The target is the 30 kDa subunit of bacterial NADH dehydrogenase (ubiquinone), a respiratory enzyme. Its binding site consists largely of loops and short helical stretches that mix hydrophobic and charged side chains.

Target sequence: MSRCKPEYVKDSKKPEEVAGCLQERFEDALESLEIREYKGGISNEVQYKDMYLKVKREKFLDLIDTLMTFDFLHFQVMSGNDDGDVVTLNYHCTLFRSSERGKEIGLCISVAVPKDDLRMPSLWGRIPGVEYSEREMREMLGVDFEGLPNKGLIFLPEDWDEDIKPWRRDDTGPSPEDVRELS

The starting design is a 73-residue, three-helix minibinder: SPEAAERARVREELARVFGVLLEQGRLPDVLQDVLARQAAAGNRPDQSLPDYVEHARVVLNDLRREAGLPPSS

Predicted complex (target, then binder):
């Protein structure tokens, strides 16, 4: 899979323009999209606009590629949760990071990954900076990131039993015997 | 190296704190809260190994606080 690494642009686009493009291109695969305004910074208060969107797993990389046509997509961190039948992954990114302060768009891109098929295409090939976040999500929640070259443990000790996933709420989670052996 | 030793120490401490939170019946809820809070607060580790170790240390201290343990030094 070839990488696309456009340089940061100086001229931003409005969040509504980005949202319109995404809604037209992805239609029902874009399960939700919300733009929120808020103020940040105590001494130099600035208005921010964040975009929260949820996309079907099958269209995730296409969505990323579409966002990358606007600007170099700055990856920040992943978060996630065991939501019962799915593991939810959240990709926290910034679009227009090099524009004027307050004109960048914070992105939270959410994907529900079914537990009966706990696989997710890795973003590493497009944005190598996701490595440690994807390794964290893999070791804590059990998601297999297809295409991630290094799948080693990063938070958990090197001798941790990888079948035990500390963030899971089902049988994959640790029992008291598992953690007592570590201490 | 001193950095590798510190990484190993933080990782061992995390596993011990996981055990405490598990015995309290709180491990997955606390992990979700701490990690989601760190992401939402705009904590933005550069994805280099030294920055990720610092992120892990911050997470460790939050988890220790939730478990009722003193912060690590």
């Amino acid at each position: 899979m070839s990488r696309c690494k456009p340089e940061y642009v100086k001229d931003s686009k409005k969040p509504e323009e980005v949202a319109g493009c995404l809604q037209e291109r992805f239609e029902d695969a874009l399960e939700s999209l919300e733009i929120r305004e808020y103020k940040g910074g105590i001494s130099n208060e600035v208005q921010y606009k964040d975009m929260y969107l949820k996309v079907k797993r099958e269209k995730f990389l296409d969505l990323i590629d579409t966002l990358m046509t606007f600007d170099f997509l700055h990856f920040q961190v992943m978060s996630g949760n065991d939501d019962g039948d799915v593991v939810t992954l959240n990709y926290h990114c910034t679009l227009f990071r090099s524009s004027e302060r307050g004109k960048e768009i914070g992105l939270c891109i959410s994907v529900a990954v079914p537990k009966d098929d706990l696989r997710m295409p890795s973003l590493w090939g497009r944005i190598p900076g996701v490595e440690y976040s994807e390794r964290e999500m893999r070791e804590m929640l059990g998601v297999d990131f297809e295409g991630l070259p290094n799948k080693g443990l990063i938070f958990l000790p090197e001798d941790w039993d990888e079948d035990i996933k500390p963030w899971r709420r089902d049988d994959t989670g640790p029992s008291p015997e598992d953690v007592r052996e570590l201490s | 190296s001193p950095e590798a030793a510190e990484r190993a120490r933080v990782r061992e401490e995390l596993a011990r704190v996981f055990g405490v939170l598990l015995e309290q019946g709180r491990l997955p809820d606390v992990l979700q809260d701490v990690l989601a809070r760190q992401a939402a607060a705009g904590n933005r580790p550069d994805q280099s190994l030294p920055d990720y170790v610092e992120h892990a240390r911050v997470v460790l201290n939050d988890l220790r606080r939730e478990a009722g343990l003193p912060p690590s030094s």

Every structure and binding outcome here comes from prediction, and none has been measured. Each mutant is compared with the parent sequence, meaning the best design so far.

Q: Binder Ser48 sits in a loop and grazes target Tyr132. What does Ser48 to Glu do?

A: It is predicted to diminish binding. The glutamate finds no lasting partner, so it may add charge without any compensating interaction.

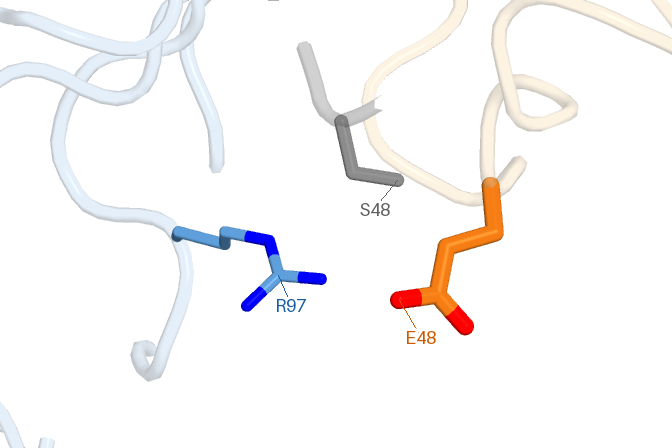
Ser48 to Glu with target Arg97, showing the old side chain in gray, the new one in orange and the target in blue. Dashes in these pictures mark polar contacts in a single prediction; the text goes by what most predictions agree on, which may be fewer bonds.

Q: Leu27, in the binder's second helix, rests against target Pro166. How does Leu27 to Met fare?

A: Predicted affinity is lower, and the binder cannot be placed reliably. Perhaps flexible methionine fits less snugly than branched leucine.

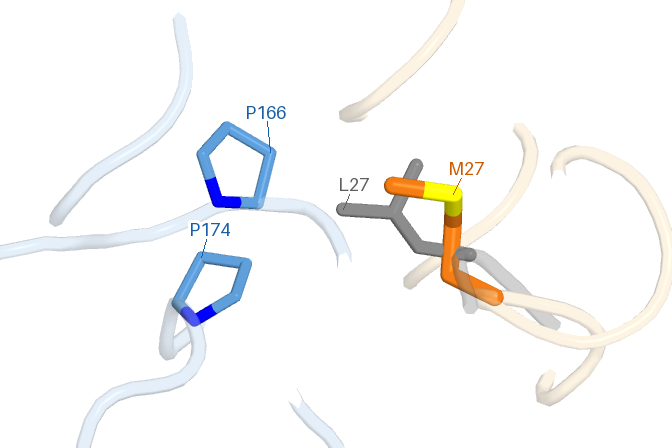
Leu27 to Met, with target Pro166 and Pro174.

Q: Ala56, in the binder's third helix, touches target Phe155. What about Ala56 to Val?

A: This replacement is predicted to boost binding and is carried forward. Val56 keeps the Phe155 contact and binder Val59 joins it, although binder Arg11 loses its salt bridge to target Glu158. The extra methyl groups probably improve packing around the ring.

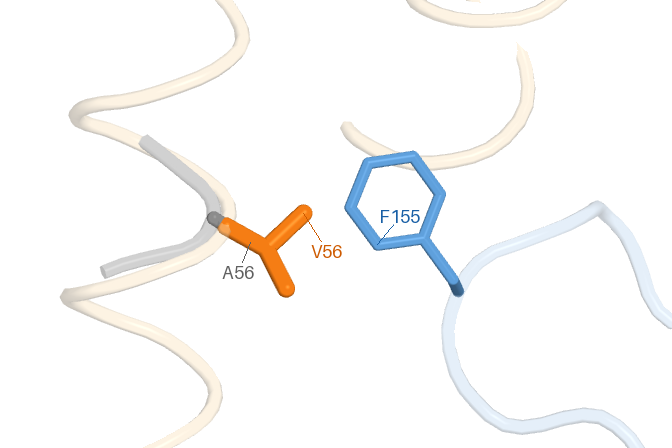
Ala56 to Val, with target Phe155.

Q: Next door, binder His55 hydrogen-bonds to target Glu136. What follows from His55 to Tyr?

A: The change is predicted to be deleterious. Tyr55 makes no persistent contact, and binder Arg11 leaves target Pro157. The longer side chain likely cannot reproduce histidine's hydrogen-bond geometry.

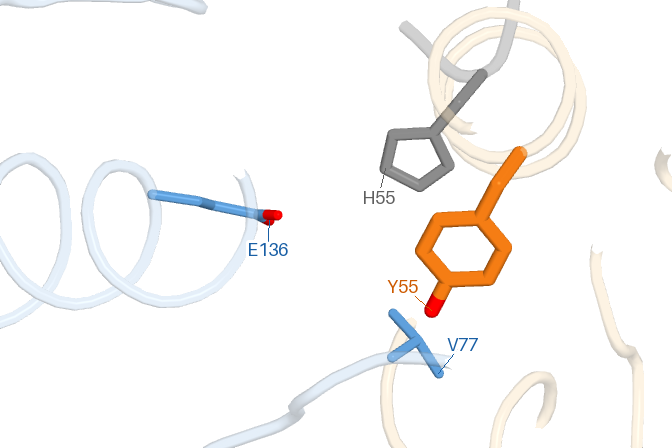
His55 to Tyr, with target Val77 and Glu136.

Q: Arg7, in the binder's first helix, has no stable contact with the target. What happens with Arg7 to Ile?

A: Predicted affinity is lower. Isoleucine does not engage the target either, so the contacts leave this result unexplained.

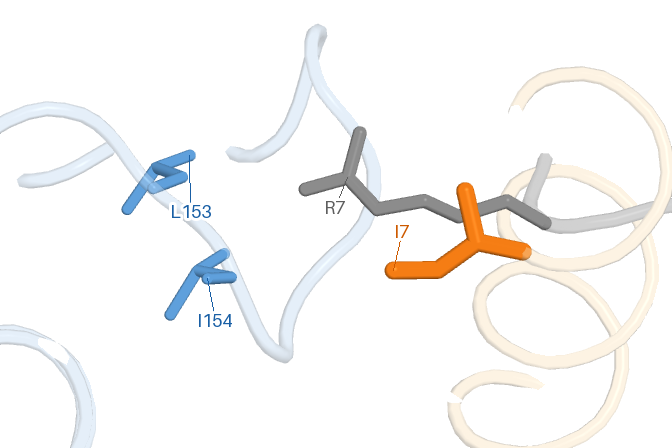
Arg7 to Ile, with target Leu153 and Ile154.

Q: In the current parent sequence, Leu27 lightly brushes target Pro166 and Pro174. How about Leu27 to Phe?

A: It is predicted to diminish binding sharply, and no dependable complex emerges. Together with the methionine mutant, this suggests that leucine's shape matters beyond its hydrophobicity.

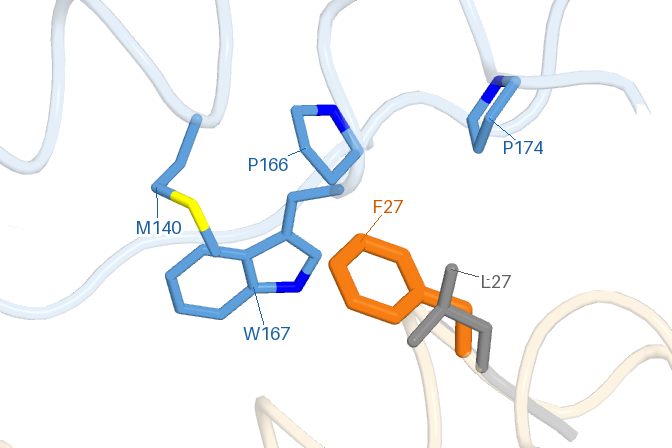
Leu27 to Phe, with target Met140, Pro166, Trp167 and Pro174.

Q: Binder Leu31, in the second helix, nestles against target Met140, Pro166 and Trp167. What does Leu31 to Asp do?

A: The replacement is predicted to be severely damaging. The binder's placement becomes uncertain, plausibly because burying a carboxylate among nonpolar side chains is costly.

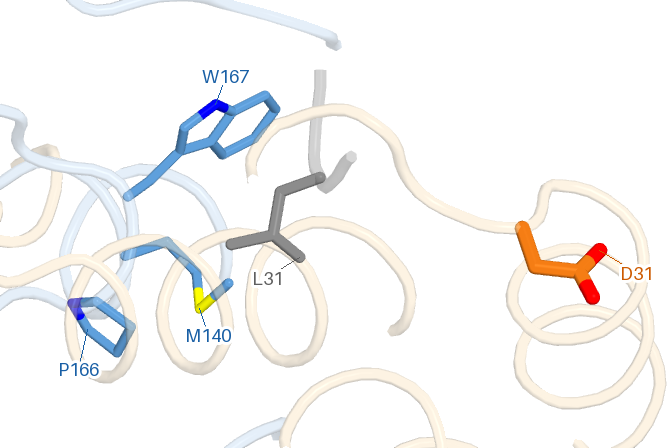
Leu31 to Asp, with target Met140, Pro166 and Trp167.

Q: Binder Gly19, in the first helix, just reaches target Val179. What comes of Gly19 to Ser?

A: Predicted affinity is much lower, with no convincing bound arrangement. The helix may pass too close to the target to accommodate even a small side chain.

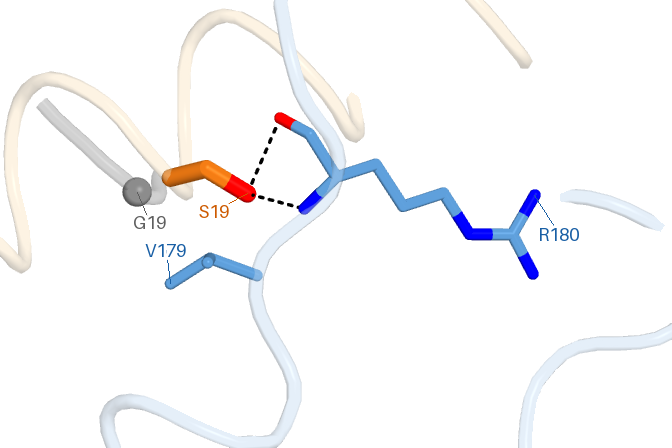
Gly19 to Ser, with target Val179 and Arg180.

Q: Binder Leu49, in a loop, makes glancing contact with target Tyr132 and Ile154. How does Leu49 to Ala fare?

A: It is predicted to be beneficial, and this mutant becomes the parent sequence. Ala49 has no lasting contact, but binder Val20, Leu35 and Arg44 now meet target Leu182, Phe155 and Tyr132, respectively. Binder Arg11 gives up hydrogen bonds to the backbone of target Leu153 and Ile154. Trimming the leucine may let the binder settle differently.

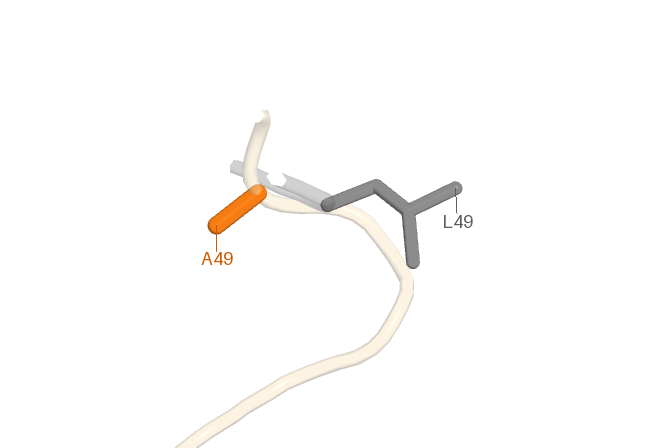
Leu49 to Ala, with no target residue near enough to draw.

Q: Binder Leu14, in the first helix, leans on target Phe155. What about Leu14 to Lys?

A: This is predicted to be strongly deleterious, leaving the binding mode unresolved. A charged side chain probably disrupts the hydrophobic cluster around Phe155.

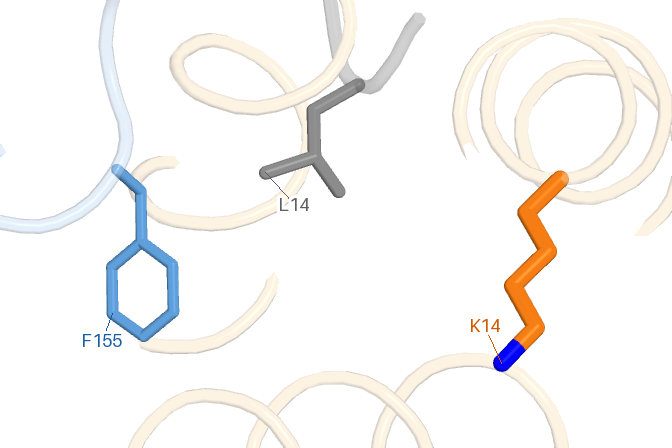
Leu14 to Lys, with target Phe155.

Q: Binder Arg44, in a loop, lies against target Tyr132 and hydrogen-bonds to target Ser133. What does Arg44 to Phe bring?

A: Predicted affinity is lower. Phe44 still touches Tyr132, but its ring cannot hydrogen-bond to Ser133, and binder Pro45 trades its backbone hydrogen bond to Tyr132 for simple packing. New nonpolar contacts apparently do not repay the lost polar ones.

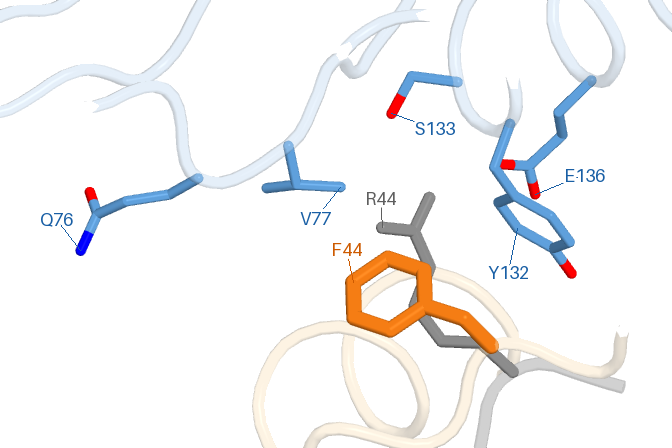
Arg44 to Phe, with target residues including Tyr132, Ser133 and Glu136.

Q: Binder Ala4, early in the first helix, makes no sustained target contact. What happens with Ala4 to Glu?

A: Predicted affinity is much higher, and the replacement is kept. Glu4 also stays off the target. Elsewhere, binder Arg11 leaves target Leu156 and forms a salt bridge with target Asp159, while binder Glu12 no longer sits near that like charge. Binder Ala15 and Phe18 gain contacts with target Leu182 and Pro166, respectively. Better charge pairing may contribute, though the contacts do not show how Glu4 brings it about.

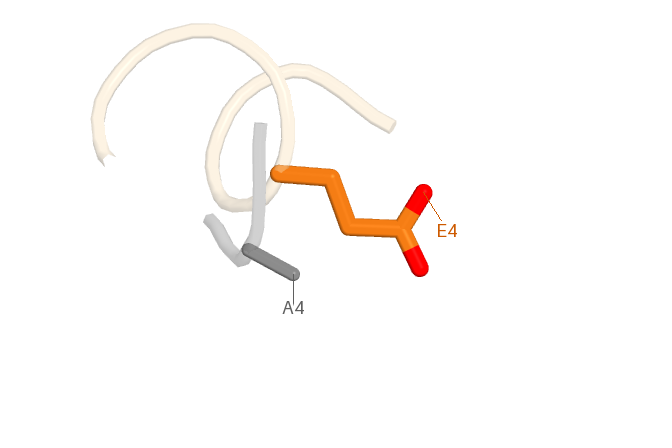
Ala4 to Glu, with no target residue within drawing distance.

Q: Binder Pro28, in the second helix, sits against target Trp167 and Arg169. How about Pro28 to Glu?

A: It is predicted to diminish binding greatly, and no trustworthy complex results despite the nearby arginine. Proline's compact, rigid ring may both supply packing and shape this end of the helix.

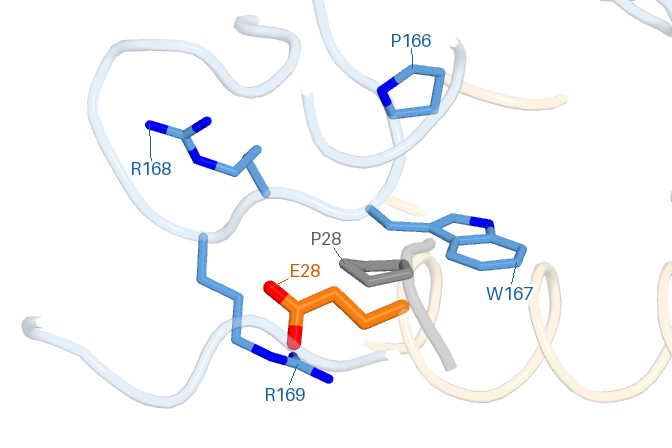
Pro28 to Glu, with target Pro166, Trp167, Arg168 and Arg169.

Q: Binder Tyr52, in the third helix, contacts target Phe155 and hydrogen-bonds to its backbone. What does Tyr52 to Phe do?

A: Removing the hydroxyl is predicted to be highly damaging. The binder shifts, and Phe52 meets target Ile154 instead. Binder Arg11 regains hydrogen bonds to the target backbone but loses its salt bridge, while binder Phe18 and Leu31 part from target Trp160 and Phe155, respectively. The hydroxyl likely holds the interface in register.

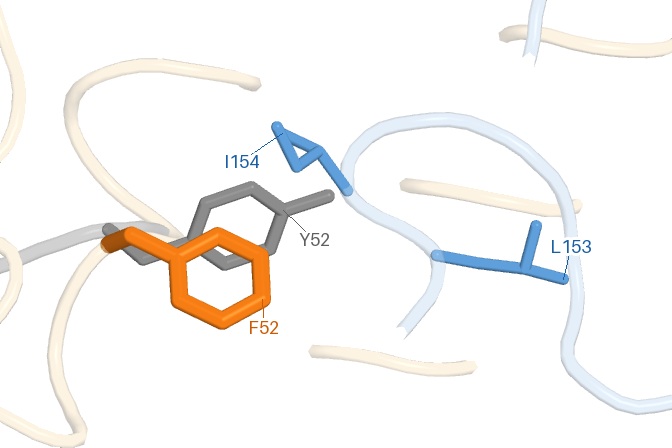
Tyr52 to Phe, with target Leu153 and Ile154.

Q: Binder Leu31 now touches target Phe155, Pro166 and Trp167. What comes of Leu31 to Tyr?

A: Predicted affinity is far lower, and the binder has no well-defined position. Considered alongside aspartate, tyrosine suggests that this spot suits a nonpolar side chain of moderate size.

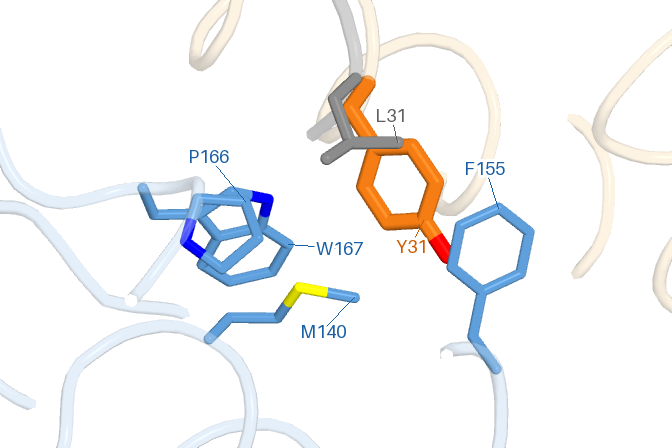
Leu31 to Tyr, with target Met140, Phe155, Pro166 and Trp167.

The best design combines Ala56 to Val, Leu49 to Ala and Ala4 to Glu. Its interface is modelled with confidence, and its predicted affinity is far higher than that of the starting design.

Final sequence: SPEEAERARVREELARVFGVLLEQGRLPDVLQDVLARQAAAGNRPDQSAPDYVEHVRVVLNDLRREAGLPPSS

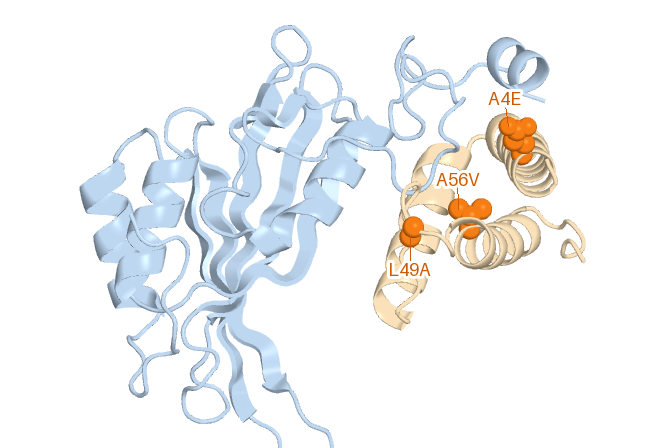
The whole final complex, with the target in pale blue, the binder in pale orange and binder Glu4, Ala49 and Val56 as orange spheres.

The predictions favor a binder that surrounds target Phe155 with the aliphatic side chains of Leu14, Leu31, Leu35, Val56 and Val59, plus Tyr52 with its hydroxyl intact. Binder Phe18, Leu27, Pro28 and Leu31 cover the neighbouring target surface formed by Trp160, Pro166, Trp167 and Pro174. Around this core, binder Arg11, Asp29 and Asp46 pair with target Asp159, Arg169 and Arg135, respectively, although no mutant tests those pairs directly.

On the binder, the predictions also favor glutamate at position 4, glycine at 19 and alanine at 49, along with keeping Arg7, Arg44, Ser48 and His55. They argue against charge at positions 14, 28 and 31, aromatic bulk at 27 and 31, and giving up hydrogen bonds for hydrophobicity alone.